Substitutions in a minibinder against a Streptomyces HAAS domain protein

The starting design is a 70-residue minibinder that rests two helices against a helical face of its target, a HAAS signaling domain-containing protein from Streptomyces.

Target: MGIESDQLVFDYLSRVGDLAQRRQLSSKARMGLVASLRDEIARQRKDGGADSPAAVRRILARLGPPDAVVSAVEDGGPALPGQRAVEEPGPWEAESRGGV

Starting design: SPNEVMTLEGLAMFLAFLKEQEEKIKKTDSPRFFRRSIERLERGLALEGIKPKNREMAERYLAYFKAKLA

Structures and outcomes are computed, not measured: changes in binding reflect how a structure prediction model rates each variant's interface.

The binder's M13, F14, F17 and R40 gather around target F10, while its Q21, K24, I25, T28 and F33 meet target I3. Binder F33 and R36 lie against target Q7. Salt bridges join binder E9 to target R30, binder K24 to target D6, and binder R40 to target D11. Each candidate alters the template, the best design so far, and replaces it only by ranking higher.

What does F to L at position 14, in the binder's first helix, do?

Result: Predicted binding is stronger, and this becomes the template. Leucine packs against target F10 as phenylalanine did, but the binder shifts. Its N3 gains a backbone hydrogen bond to target R15 and its V5 reaches target D18 and R22, while its I25 leaves target I3. The smaller hydrophobic side chain may let the helix settle better.

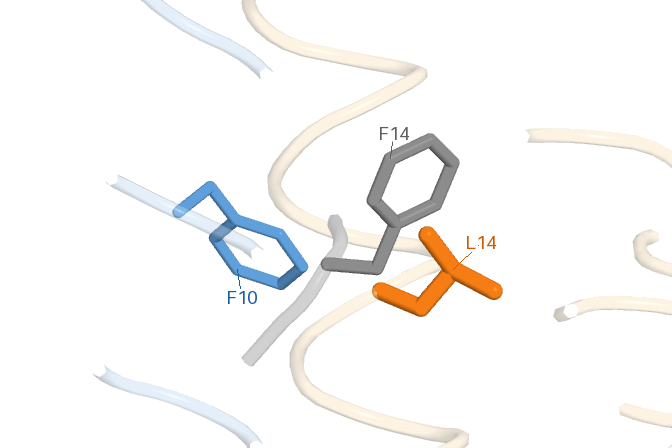
F to L at position 14 beside target F10, with the old side chain gray, the new one orange and target residues blue. The close-ups each come from a single predicted structure, whose polar contacts are dashed; the text follows the consensus of the predictions, so the two can differ.

How does M to Y at position 6, in the binder's N-terminal loop, fare?

Result: It is strongly disfavored by the calculation. Methionine only grazes target D18, and with tyrosine the model cannot place the binder reliably. So marginal a contact does not explain the drop.

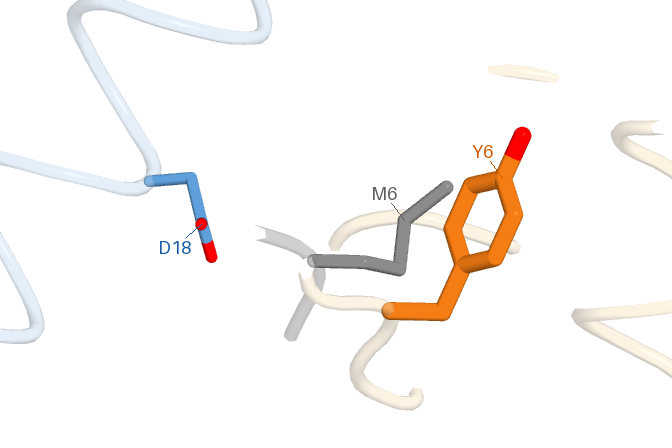
M to Y at position 6, with target D18.

What follows from Q to K at position 21, in the first helix?

Result: The candidate is predicted to bind more tightly and becomes the template. Lysine keeps glutamine's contact with target I3 and adds packing and a salt bridge with target D6. A long chain with a positive tip plausibly suits this pairing of hydrophobic and acidic neighbors. The binder shifts, returning its I25 to target I3, while its N3 and T7 lose contact with target R15 and D18, respectively.

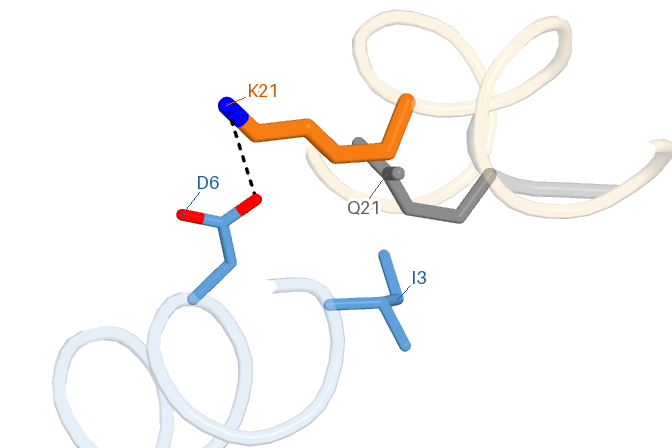
Q to K at position 21, with target I3 and D6.

What about K to Y at position 24 with R to W at position 36, one in each helix?

Result: The pair ranks higher and is carried forward. Binder Y24 stays on target I3 but gives up lysine's links to target M1 and D6. Binder W36 trades arginine's salt bridge with target D11 for a hydrogen bond, and packs across target Q7, F10 and D11. Tryptophan's broad ring and NH group seem suited to this mixed surface, though neither substitution is tested alone.

The pose also moves. Binder T7 and F17 gain contact with target D18 and Q7, respectively, while binder I25 and T28 leave target I3 and binder S30 loses its hydrogen bond to target E4.

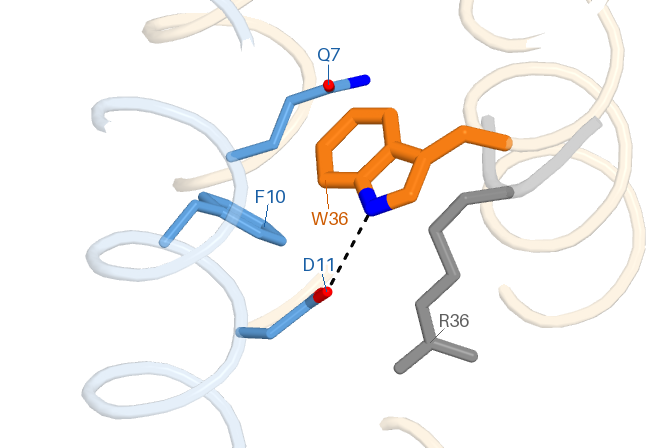
R to W at position 36, with target Q7, F10 and D11.

How does the model treat E to L at position 9, early in the first helix?

Result: Predicted binding is far weaker. Glutamate forms a salt bridge with target R30, which leucine cannot do, and no dependable pose remains. That charge pair probably anchors this end of the helix.

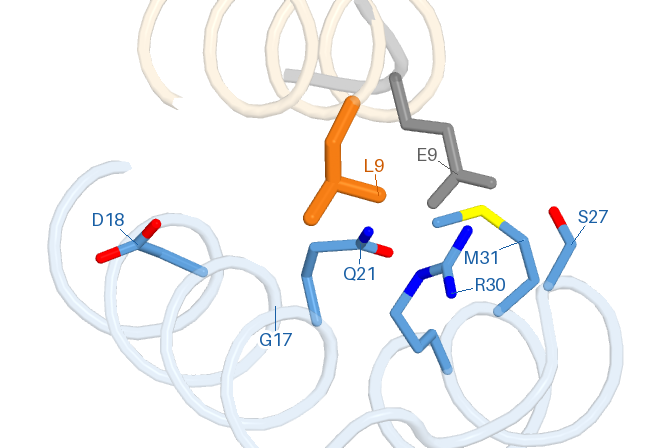
E to L at position 9, with nearby target residues including Q21, S27 and R30.

What does M to Y at position 6 do on the current template?

Result: The ranking is about the same, so methionine stays. Tyrosine rests against target D18, which methionine only brushes, without clear benefit. The same substitution was very costly earlier, so its effect evidently depends on the rest of the binder.

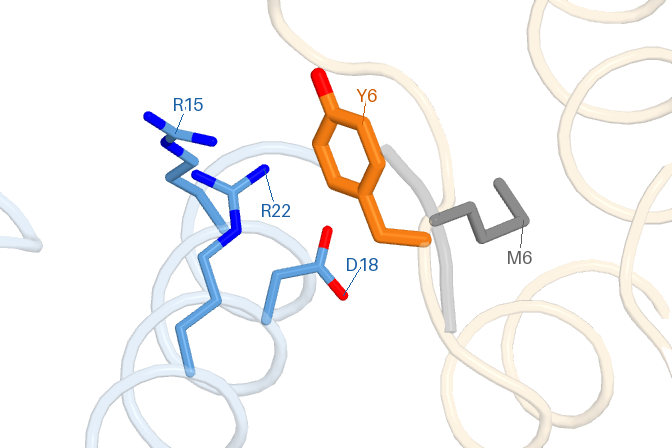
M to Y at position 6, with target R15, D18 and R22.

Where does L to W at position 14 leave the design?

Result: It is much less likely to bind, by the model. Leucine packs against target F10, whereas tryptophan yields no reliable placement. Since leucine also outranked phenylalanine, the space here probably has little room for bulk.

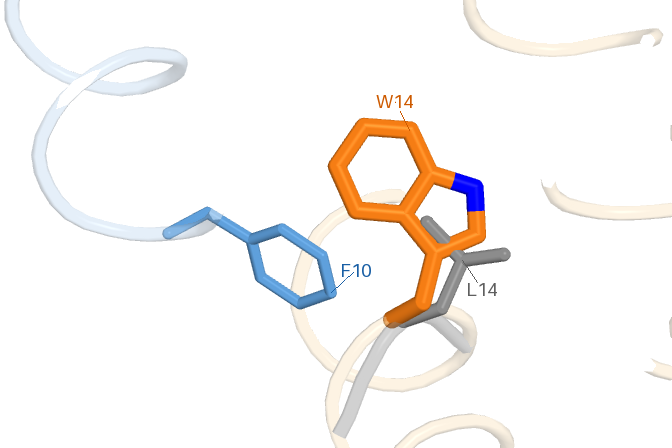
L to W at position 14, with target F10.

What is the effect of T to D at position 7, in the N-terminal loop?

Result: The candidate ranks far lower. In the template, threonine hydrogen-bonds to target D18 and packs against it and target Q21. Aspartate keeps the Q21 contact and, in a shifted pose, forms a salt bridge with target R30, but puts a negative charge near D18. The lost hydrogen bond and the repulsion likely outweigh the new bridge.

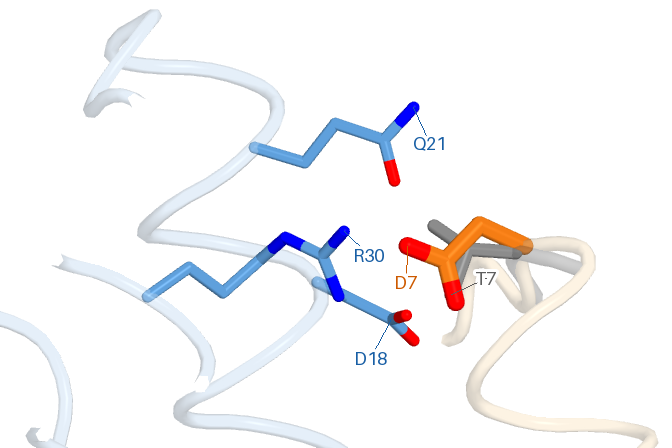
T to D at position 7, with target D18, Q21 and R30.

How do F to Y at position 33 and R to A at position 40, both in the second helix, fare together?

Result: The calculation heavily disfavors them. In the template, binder F33 packs against target I3 and Q7, and binder R40 pairs with target D11. The candidate has no trustworthy pose. Alanine cannot keep the salt bridge, and tyrosine's hydroxyl may fit poorly, but their effects cannot be separated.

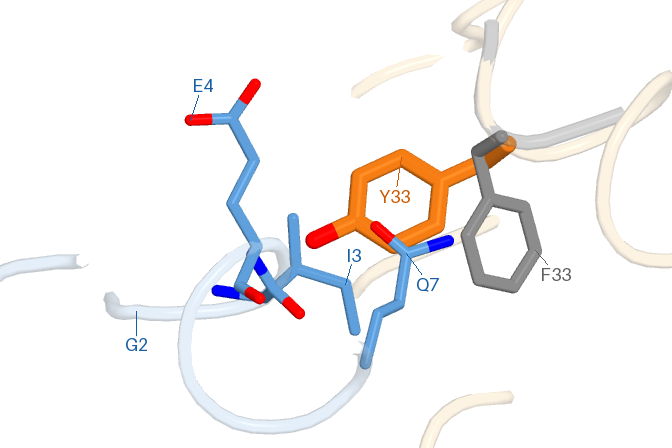
F to Y at position 33, with target G2, I3, E4 and Q7.

What comes of G to H at position 44, further along the second helix?

Result: Predicted binding is essentially unchanged, and glycine stays. Neither residue makes steady contact with the target, so the position appears to lie outside the interface.

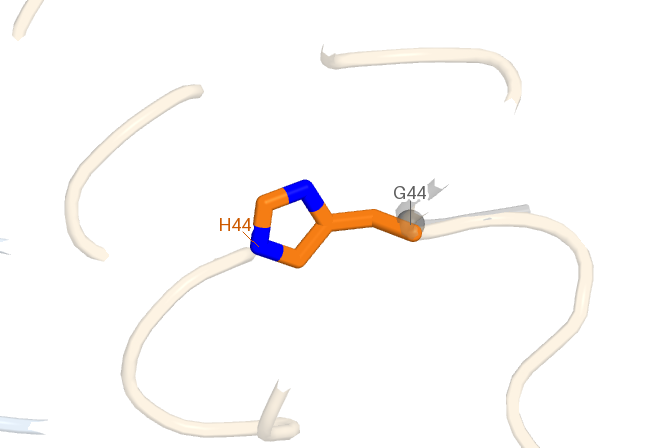
G to H at position 44, with no target residue close enough to be drawn.

What happens with T to K at position 7 and K to Y at position 21?

Result: This candidate is predicted to bind much more weakly. The model finds no convincing pose once binder T7's hydrogen bond to target D18 and binder K21's salt bridge with target D6 are both removed. Lysine might seem a natural partner for D18, but it does not rescue this combination. Either substitution could be responsible.

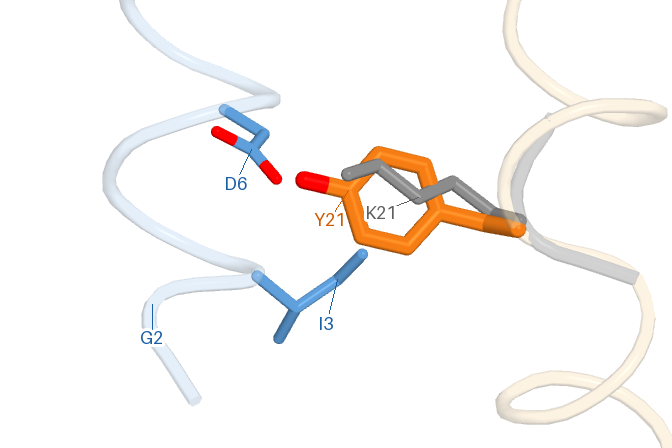
K to Y at position 21, with target G2, I3 and D6.

How does N to E at position 3 with L to A at position 14 compare?

Result: It ranks far below the template, with no reliable placement. Binder N3 has no steady target contact in the template, whereas binder L14 packs against target F10. Alanine may be too small to fill that space, although the new charge in the loop could also matter.

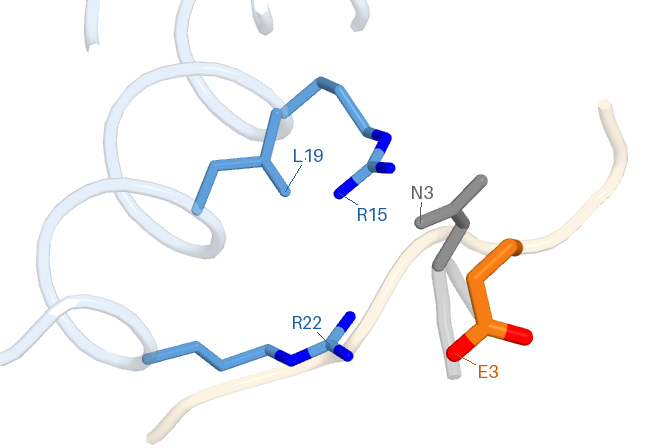
N to E at position 3, with target R15, L19 and R22.

And T to E at position 7 with L to F at position 14?

Result: Predicted binding falls sharply, and the pose is uncertain. Glutamate replaces threonine's hydroxyl with an acid near target D18, while phenylalanine reverses the earlier favored substitution against target F10. Both could contribute.

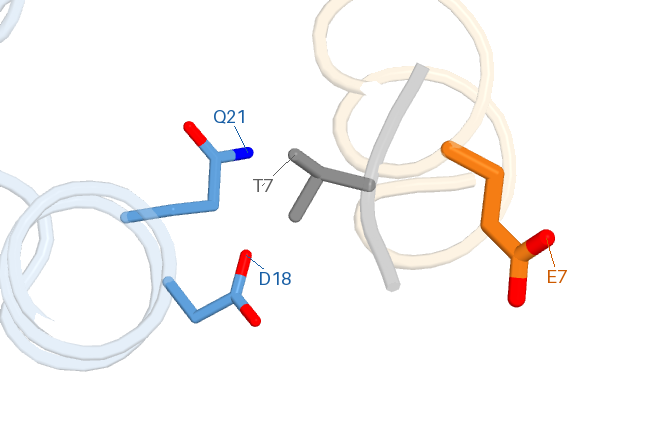
T to E at position 7, with target D18 and Q21.

What do M to F at position 6 and Y to K at position 24 do together?

Result: They are strongly disfavored by the calculation. Binder K24 keeps tyrosine's contact with target I3, touches target G2 and recovers the salt bridge with target D6. However, binder F6 lacks even methionine's slight contact with target D18, and in the shifted pose binder T7 leaves target D18 and Q21. That loss may outweigh the restored bridge, though which substitution causes it is unclear.

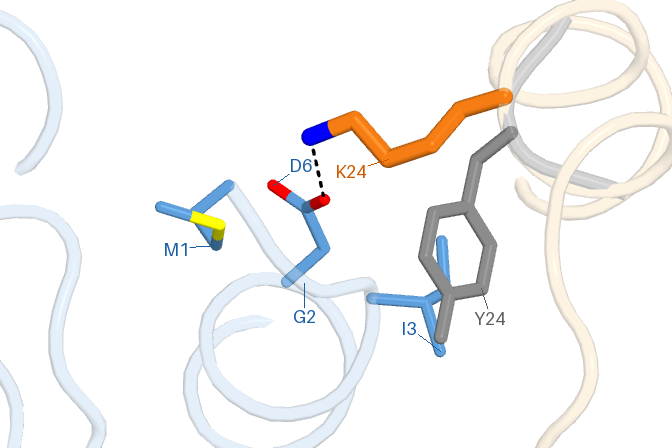
Y to K at position 24, with target M1, G2, I3 and D6.

What is the outcome of P to A at position 2 with R to K at position 40?

Result: The candidate is far less likely to bind, by the model. Binder A2 gains a backbone hydrogen bond to target R22, where proline had no steady contact. Binder K40 keeps the salt bridge with target D11 and adds packing on target F10. Elsewhere, binder T7 loses target D18 and binder F17 loses target Q7, which may matter more than the local gains.

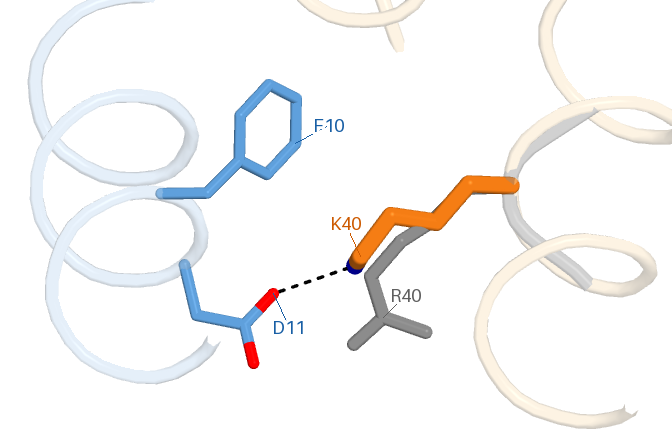
R to K at position 40, with target F10 and D11.

How does M to L at position 13, in the first helix, fare?

Result: Predicted binding is weaker. Methionine lies against target F10 and L13, while leucine only skims F10. The longer, unbranched side chain apparently reaches surface that leucine cannot.

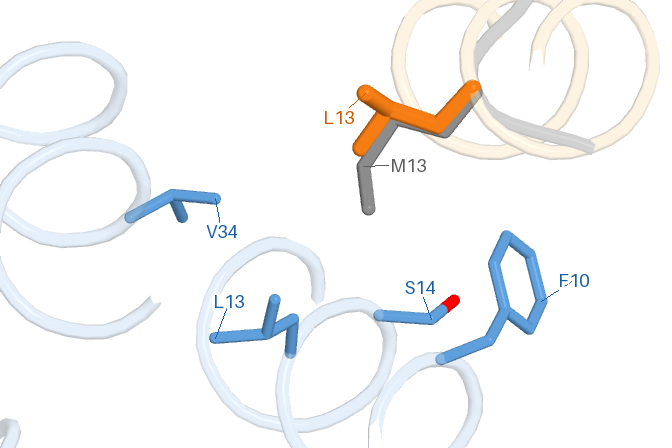
M to L at position 13, with target F10, L13, S14 and V34.

What about E to L at position 9 combined with M to I at position 13?

Result: The pair ranks much lower, with no dependable pose. It removes the salt bridge to target R30 and replaces the methionine that covers target F10 and L13. Leucine at position 9 is already very costly alone, so this says little about isoleucine.

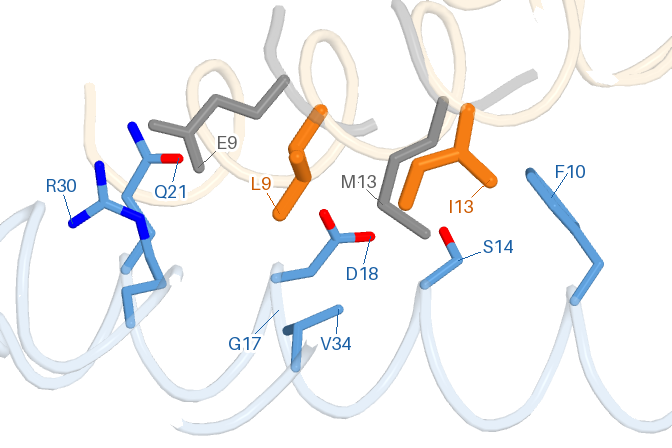
M to I at position 13 and E to L at position 9, with target residues including F10, R30 and V34.

What does G to M at position 10, in the first helix, do?

Result: The binder is predicted to bind far more weakly. Glycine only just meets target F10, while methionine packs against target F10, L13 and S14. The pose shifts, bringing binder F17 onto target I3 and binder R40 onto target F10, but pulling binder T7 off target D18 and Q21. Glycine probably allows a close approach that a long side chain prevents.

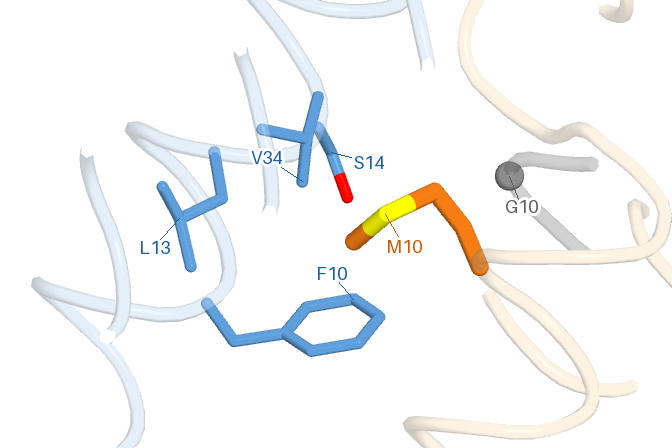
G to M at position 10, with target F10, L13, S14 and V34.

How do M to Q at position 13 and F to H at position 33 fare?

Result: Predicted binding is much weaker. Binder Q13 only grazes target F10 and R38, losing methionine's packing against target F10 and L13. Binder H33 keeps target I3 but loses target Q7. Both substitutions put more polar side chains at packing positions, and both may share the cost.

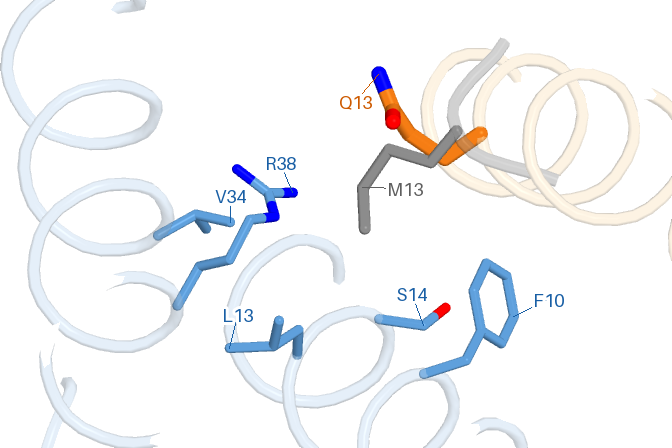
M to Q at position 13, with target F10, L13, S14, V34 and R38.

The best design overall carries F to L at position 14, Q to K at position 21, K to Y at position 24 and R to W at position 36. It ranks far above the starting design, and the model is confident in its interface.

Final design: SPNEVMTLEGLAMLLAFLKEKEEYIKKTDSPRFFRWSIERLERGLALEGIKPKNREMAERYLAYFKAKLA

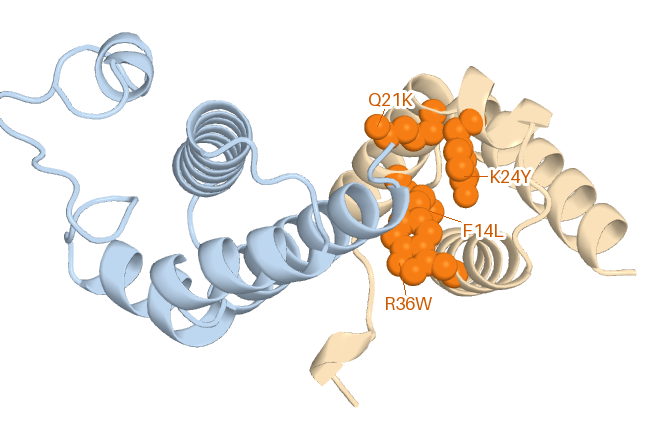
The final complex, with the target pale blue, the binder pale orange and the side chains that differ from the start as orange spheres.

The predictions favor a close hydrophobic fit around target F10: a flexible methionine at binder position 13, a medium-sized leucine at 14, and glycine left at 10. Binder F17 and W36 complete this patch in the model, with W36 also hydrogen-bonding to target D11. Target I3 is covered by binder K21, Y24 and F33, although the rings at 24, 33 and 36 are judged only in paired substitutions.

Around this core, the model favors an acid at binder position 9 for target R30, a lysine at 21 for target D6, and threonine's small, neutral hydroxyl group at 7 for target D18. Binder R32 and R40 add salt bridges to target E4 and D11, whose individual worth is untested. The predictions argue against bulk at positions 10 and 14, an acid at 7, and giving up the acid at 9 or the methionine at 13. They also disfavor candidates that gain local contacts while pulling binder T7 away from target D18.